Side-chain swaps in a minibinder for a YCII-related protein

The target is a YCII-related domain-containing protein, or possibly a single domain of it.

Target sequence: MAEMQQWLYRIQPVRPEMLTDGPTPEEASITEQHFEYLQELMGKGIVIMAGRTQNTGYSSFGIIVFKAENEDAARAIMHNDPAIRQRQFRAELFPYRIALLEPGNV

Starting binder, a helical minibinder of 74 residues: GLLSIETLEALAKKMPKKEFLKVINAQIDLAEEKYENLKEDPNASPEEVKKAMEHYDQALSIFFDVMDELAKSQ

Co-folded model of the target and the binder:
Amino acid sequence: MAEMQQWLYRIQPVRPEMLTDGPTPEEASITEQHFEYLQELMGKGIVIMAGRTQNTGYSSFGIIVFKAENEDAARAIMHNDPAIRQRQFRAELFPYRIALLEPGNV
Amino acid sequence: GLLSIETLEALAKKMPKKEFLKVINAQIDLAEEKYENLKEDPNASPEEVKKAMEHYDQALSIFFDVMDELAKSQ
């Protein structure tokens, strides 16, 4: 009854060439901050999984699946991501439901 | 300056998509800045803040649509 809600934000780069040509030093630094943010949230039990497609074309994307109390909290988590705050990724937020999860298959 | 959503939609159809991507990204940055400034402005009306938020959201939607179109043409 008082369970946290599940959310997903999906990201794509503002500059697609970051994926095809490689990141600039600034983009690499922001990507590191982004990863550290997600690691921190995972350690706190907030982020459930984060990943990205391995292709480099325009269809590539990353996803972050996480818990939040409500939509306002979910939006705050998304917008506090250093890569979102620093305009490296565009992000879209969705209410989500994990239908199946098997940690042993990783 | 900040262009109307109608103008952005027209440009998306007329311009090469890669060139338009640069335009829409600059416009999203402007729309976000306007929204953030109004959100923090005690003198801004709720209607002004809502309109700026909707403009920002609509500009983001155009970006994602263009990315989808570019992906289909690969």

The target site combines strand residues R10, Q12, P13, R90, A91 and E92, loop residues V14, G57, Y58, S59 and R87, and helical residues P16, R75 and H79. The binder faces it with helices 2 and 3.

All structures here, and all verdicts on whether binding rises, falls or holds, come from computation rather than measurement. Swaps are always in the binder, and each mutant is built from and compared with the parent sequence, meaning the best design so far.

Mutant 1. What happens when L21Y and N25Y are made in helix 2?

Prediction: The mutant binds far worse, with no reliable placement on the target. In the parent sequence, L21 rests on target P16, while N25 hydrogen-bonds to target R90 and the backbone of target V14. Tyrosines may be too bulky here, and Y25 lacks the amide that suits those polar partners.

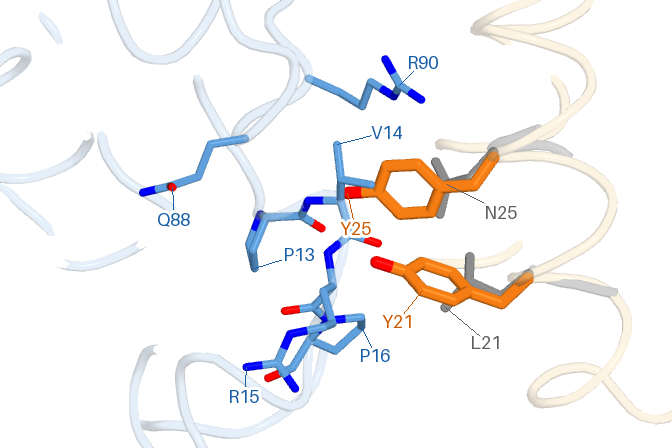
L21Y and N25Y are laid onto the parent's pose near target V14, P16 and R90, with old side chains gray, new ones orange and target residues blue. In every panel, a dashed line is a polar contact in that particular model; some don't hold up in repeat predictions, and the text doesn't count them.

Mutant 2. How does the binder fare with I28V in helix 2 and M53K in helix 3?

Prediction: It scores above the starting design. Valine, one carbon smaller than isoleucine, still packs against target R90, and neither methionine nor lysine at 53 makes a lasting target contact. The contacts do not explain the gain or assign it to either swap. This becomes the parent sequence.

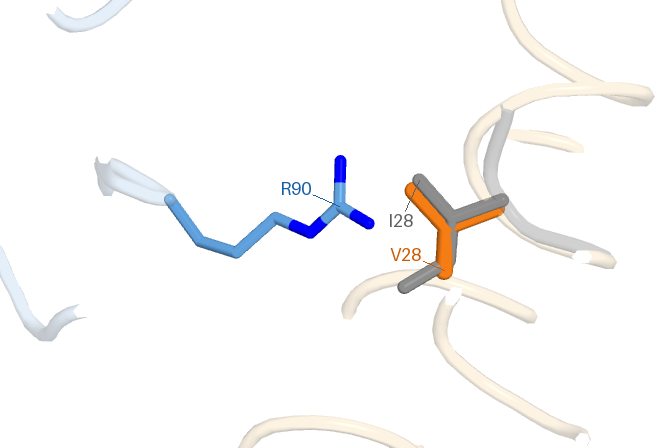
I28V is shown beside target R90.

Mutant 3. What do M67K and A71M do in helix 3?

Prediction: They greatly destabilize the complex, leaving its arrangement uncertain. M67 normally lies against target Q12, P16 and Y58, and A71 against target Y58 and S59. Lysine may bury a charge among mostly nonpolar contacts, and methionine may overfill alanine's space.

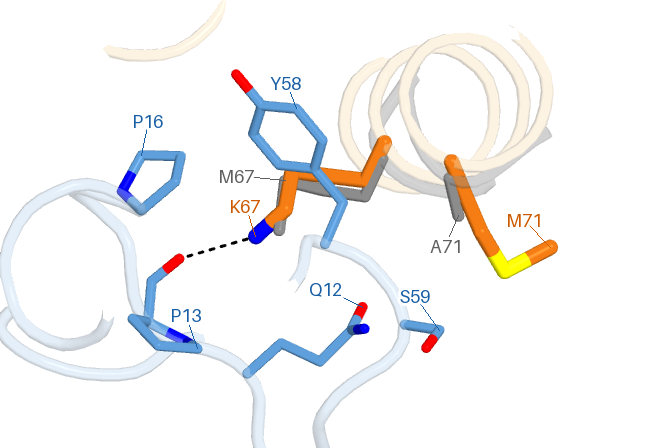
M67K and A71M are shown with target Q12, P16, Y58 and S59.

Mutant 4. Suppose helix 3 takes L60N and M67F. What follows?

Prediction: The modelled interaction gets much weaker. Position 60 trades packing on target R90 for a hydrogen bond to the backbone of target A91. F67 keeps methionine's partners and adds target P13 and L19. Elsewhere, binder K18 hydrogen-bonds to target Y58, binder F64 reaches target R10, and binder K53 nears the like-charged target R75. The rigid ring may force an awkward fit despite the added contacts.

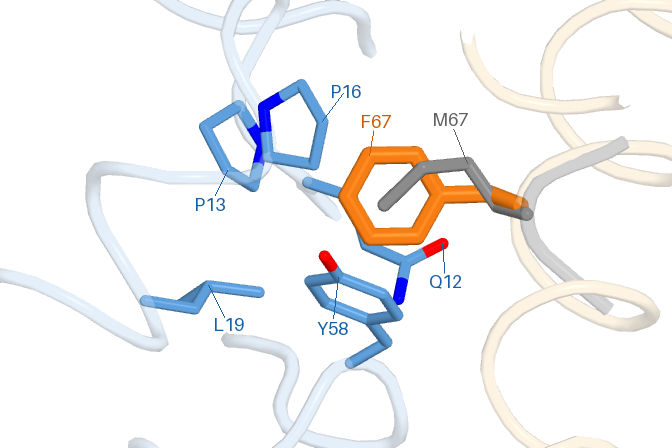
M67F is shown among target Q12, P13, P16, L19 and Y58.

Mutant 5. What is the effect of glutamine at both 18 and 64, through K18Q and F64Q?

Prediction: Affinity is expected to drop sharply, and no dependable pose emerges. K18, in helix 2, only grazes target Y58, whereas F64, in helix 3, covers target R90, A91 and E92. Losing that broad nonpolar ring is the likelier cause.

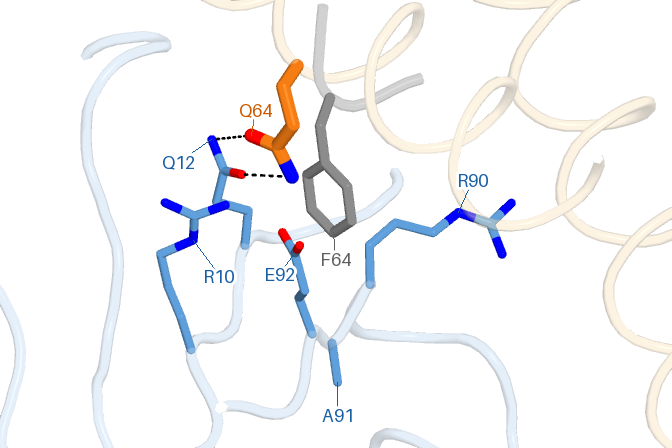
F64Q is shown facing target R90, A91 and E92.

Mutant 6. How does N25H with F64I compare?

Prediction: It scores far below the parent sequence, without a trustworthy bound structure. Histidine may not reproduce the hydrogen bonds from N25 to target V14 and R90. Isoleucine stays hydrophobic but lacks the flat face that F64 lays on the target strand. Either could be responsible.

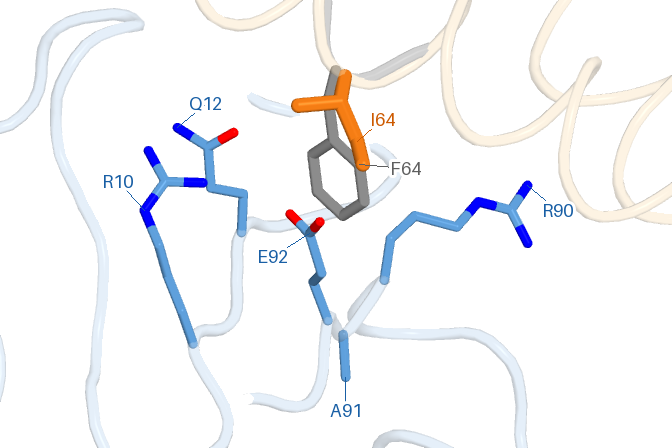
F64I is laid onto the parent's pose beside target R90, A91 and E92.

Mutant 7. And if the same positions take the smaller residues of N25A and F64N?

Prediction: This mutant is predicted to bind much worse, and its position on the target is unclear. Alanine has no side-chain group to hydrogen-bond with target V14 or R90, and asparagine offers little nonpolar surface to target R90, A91 and E92. Both helices probably lose a foothold.

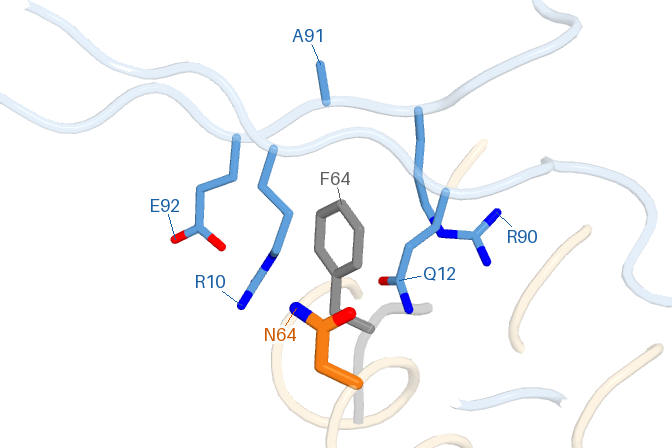
F64N is shown with target R90, A91 and E92.

Mutant 8. What comes of E32D in helix 2 with L70F in helix 3?

Prediction: The complex is strongly destabilized. D32 retains the salt bridge to target R87, and F70 packs on target Y58 as leucine did. However, binder A71 loses contact with that tyrosine, and binder Q74 loses its hydrogen bond to the tyrosine's backbone. The larger ring may push the end of the helix away.

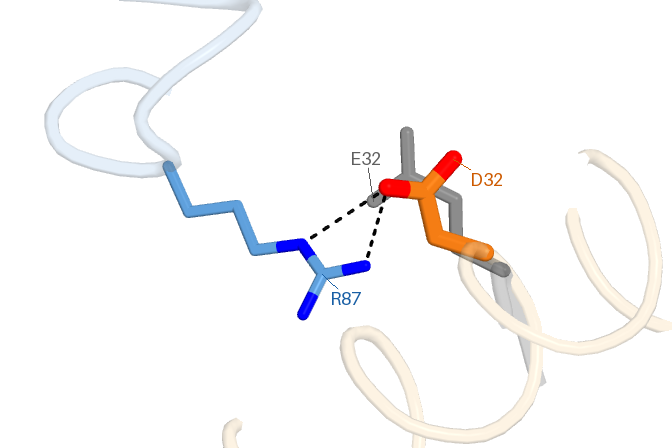
E32D is shown next to target R87.

Mutant 9. How does E32D behave when paired with V28S?

Prediction: The pair is expected to reduce affinity. Serine hardly reaches target R90, where valine packed. D32 still pairs with target R87, but binder D29 no longer does. Lost nonpolar cover and a shorter acid may both loosen the hold on these arginines.

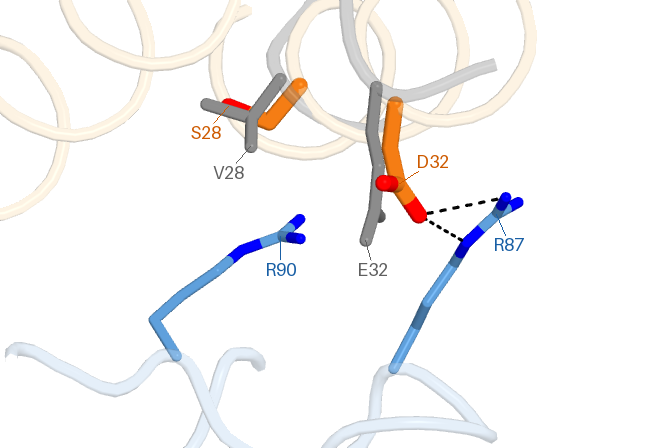
E32D and V28S are shown with target R87 and R90.

Mutant 10. What do N25S and E33I change in helix 2?

Prediction: The modelled interaction becomes far weaker. S25 keeps hydrogen bonding to target R90 but loses both the packing and the backbone hydrogen bond with target V14, probably because it is too short. I33 packs on target R87, which glutamate only brushed, and binder F64 reaches target Q12, yet these gains do not compensate. Binder K53 also approaches target R75.

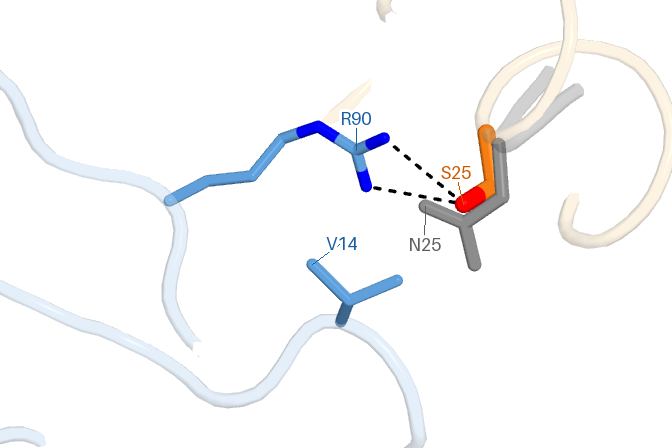
N25S is shown with target V14 and R90.

Mutant 11. Where do D29Q and F64Y leave the design?

Prediction: It scores well below the parent sequence, a large drop with no convincing pose. Neutral glutamine cannot form the salt bridges that D29, in helix 2, makes with target R87 and R90. Tyrosine preserves the ring at 64, though its hydroxyl may not fit against the target strand. The two effects cannot be separated.

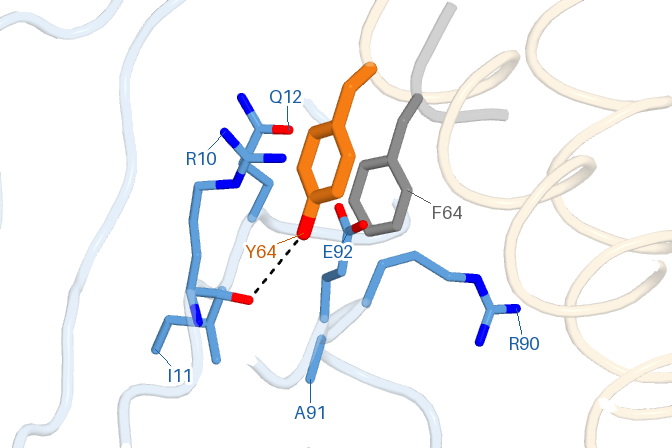
F64Y is shown near target R10, Q12, R90, A91 and E92.

Mutant 12. What happens with L60I and F63Y in helix 3?

Prediction: The mutant is predicted to bind worse. I60 packs on target R90 as leucine did. Y63 also stays on R90, but trades target V14 for Q12 and hydrogen-bonds to the backbone of target P13. Binder Y56 meets target H79, and binder K53 presses against target R75. The new hydrogen bond may not repay the cost of burying a hydroxyl.

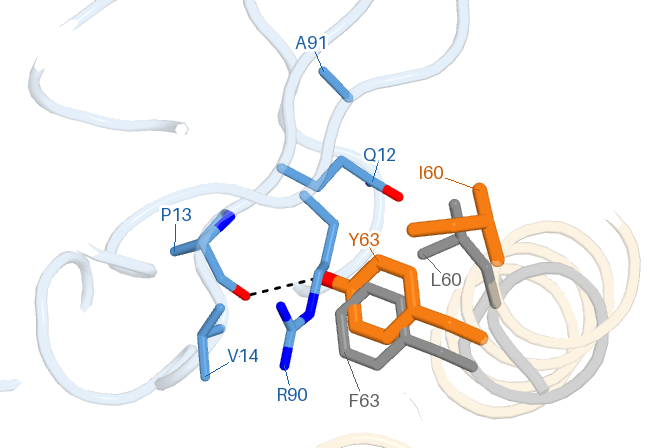
F63Y and L60I are shown with target Q12, P13, V14 and R90.

Mutant 13. How do the long side chains of E33M and A71R affect the complex?

Prediction: They destabilize it greatly. M33, like glutamate, scarcely contacts target R87. R71 keeps alanine's partners, target Y58 and S59, but binder M67 loses target Q12, binder Q74 loses its backbone hydrogen bond to target Y58, and binder K53 nears target R75. Arginine may wedge the surfaces apart.

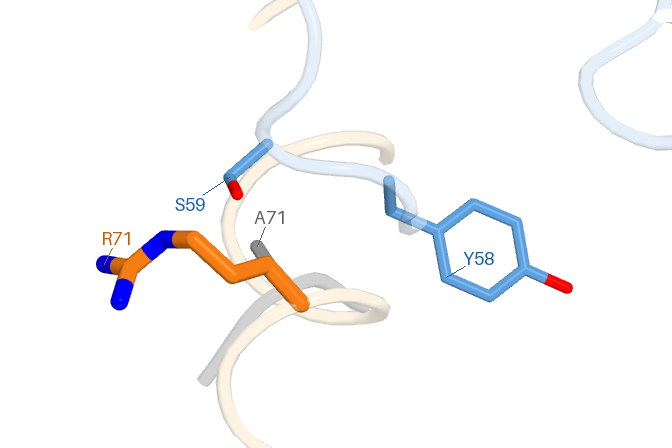
A71R is shown beside target Y58 and S59.

Mutant 14. What results from L60N with D68S in helix 3?

Prediction: These swaps are expected to enhance affinity, and the mutant becomes the parent sequence. N60 again exchanges packing on target R90 for a hydrogen bond to the backbone of target A91, a natural partner for an amide. Position 68 has no persistent target contact before or after. Binder F64 adds target Q12, while binder K53 sits near target R75, so that like-charge approach is compatible with a gain. Neither swap is isolated, but the result points to M67F as the likely liability in mutant 4.

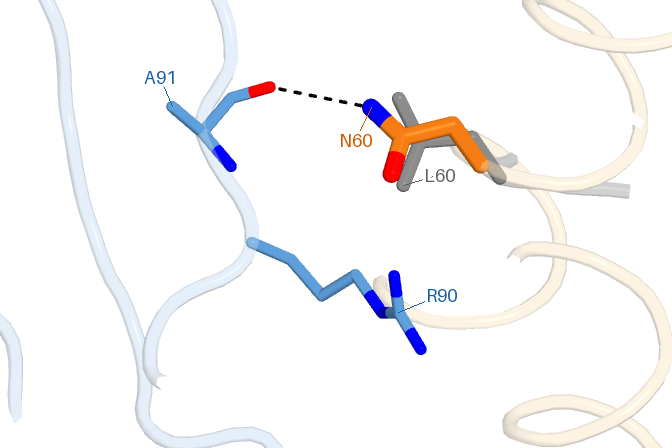
L60N is shown with target R90 and A91.

Mutant 15. What is the effect of E32Q and L70Q?

Prediction: The modelled interaction weakens greatly. Uncharged Q32 loses the salt bridge to target R87, and Q70 leaves target Y58. Binder A71 also loses target Y58 and S59, and binder N25 stops packing on target V14. New contacts from binder K17 to target Y58 and binder F64 to target R10 suggest a shifted, poorer fit.

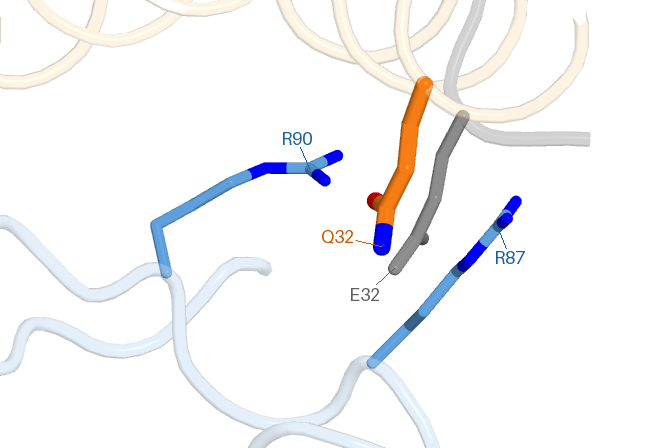
E32Q is shown near target R87 and R90.

Mutant 16. How does K18R with F64I fare?

Prediction: It scores far below the parent sequence. R18 packs on and hydrogen-bonds to target Y58, which lysine hardly reached. I64, however, loses target R90 and A91 and only skims target R10, Q12 and E92, while binder M67 also loses Q12. The peripheral gain apparently cannot replace the central ring.

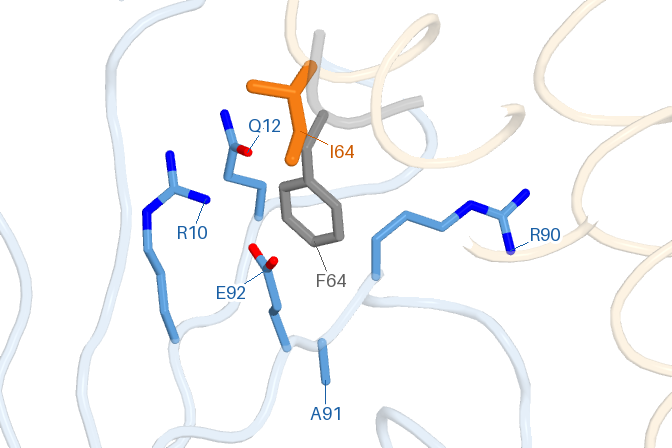
F64I is shown with target R10, Q12, R90, A91 and E92.

Mutant 17. What follows from enlarging two side chains with V28M and L70Y?

Prediction: The mutant binds much worse. M28 still packs on target R90 and Y70 on target Y58, so the contacts offer no explanation. Crowding is plausible, since the other mutant with a ring at 70 also scores poorly.

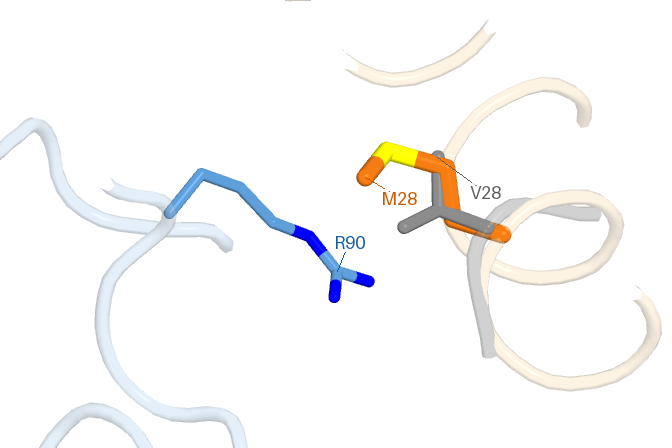
V28M is shown beside target R90.

Mutant 18. What happens with M67I and, just past helix 3, Q74V?

Prediction: A large reduction in affinity is expected. I67 keeps target Y58 but loses target Q12 and P16, probably for lack of methionine's reach. V74 still touches target Y58, but loses target G57 and the hydrogen bond that glutamine made to the Y58 backbone.

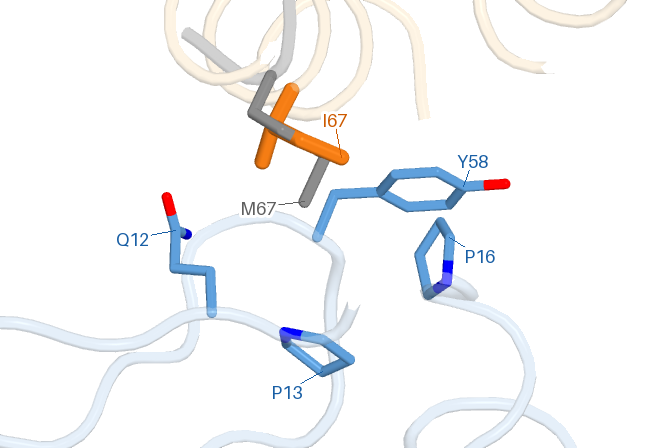
M67I is shown with target Q12, P16 and Y58.

The best design overall is mutant 14, which carries I28V, M53K, L60N and D68S. It is predicted to bind far better than the starting design, and its interface is modelled with confidence.

Final sequence: GLLSIETLEALAKKMPKKEFLKVINAQVDLAEEKYENLKEDPNASPEEVKKAKEHYDQANSIFFDVMSELAKSQ

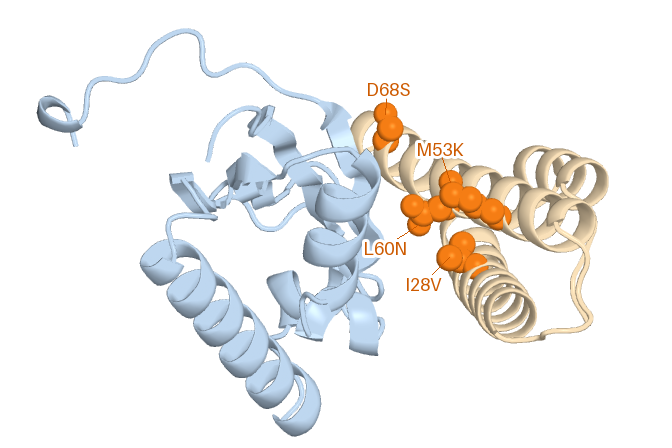
The whole final complex is shown with the target pale blue, the binder pale orange and the side chains that differ from the start as orange spheres.

What does this target want from a binder? Because the swaps come in pairs, preferences at single positions remain inferences. On helix 2, the predictions favor acids at 29 and 32 for target R87 and R90, a compact hydrophobic residue at 28 against R90, asparagine at 25 to bridge target V14 and R90, and leucine at 21 on target P16.

On helix 3, they favor phenylalanine at 63 and 64 over the target strands, with asparagine at 60 meeting the backbone of target A91. Around target Y58, they favor flexible methionine at 67, leucine at 70, small alanine at 71 and a hydrogen-bonding glutamine just past the helix at 74.

The predictions argue against replacing binder N25 or F64, neutralizing the acids, exchanging M67 for a charged, branched or aromatic residue, and adding bulk at 70 or 71. Extra contacts at the edge do not appear to make up for disturbing these positions.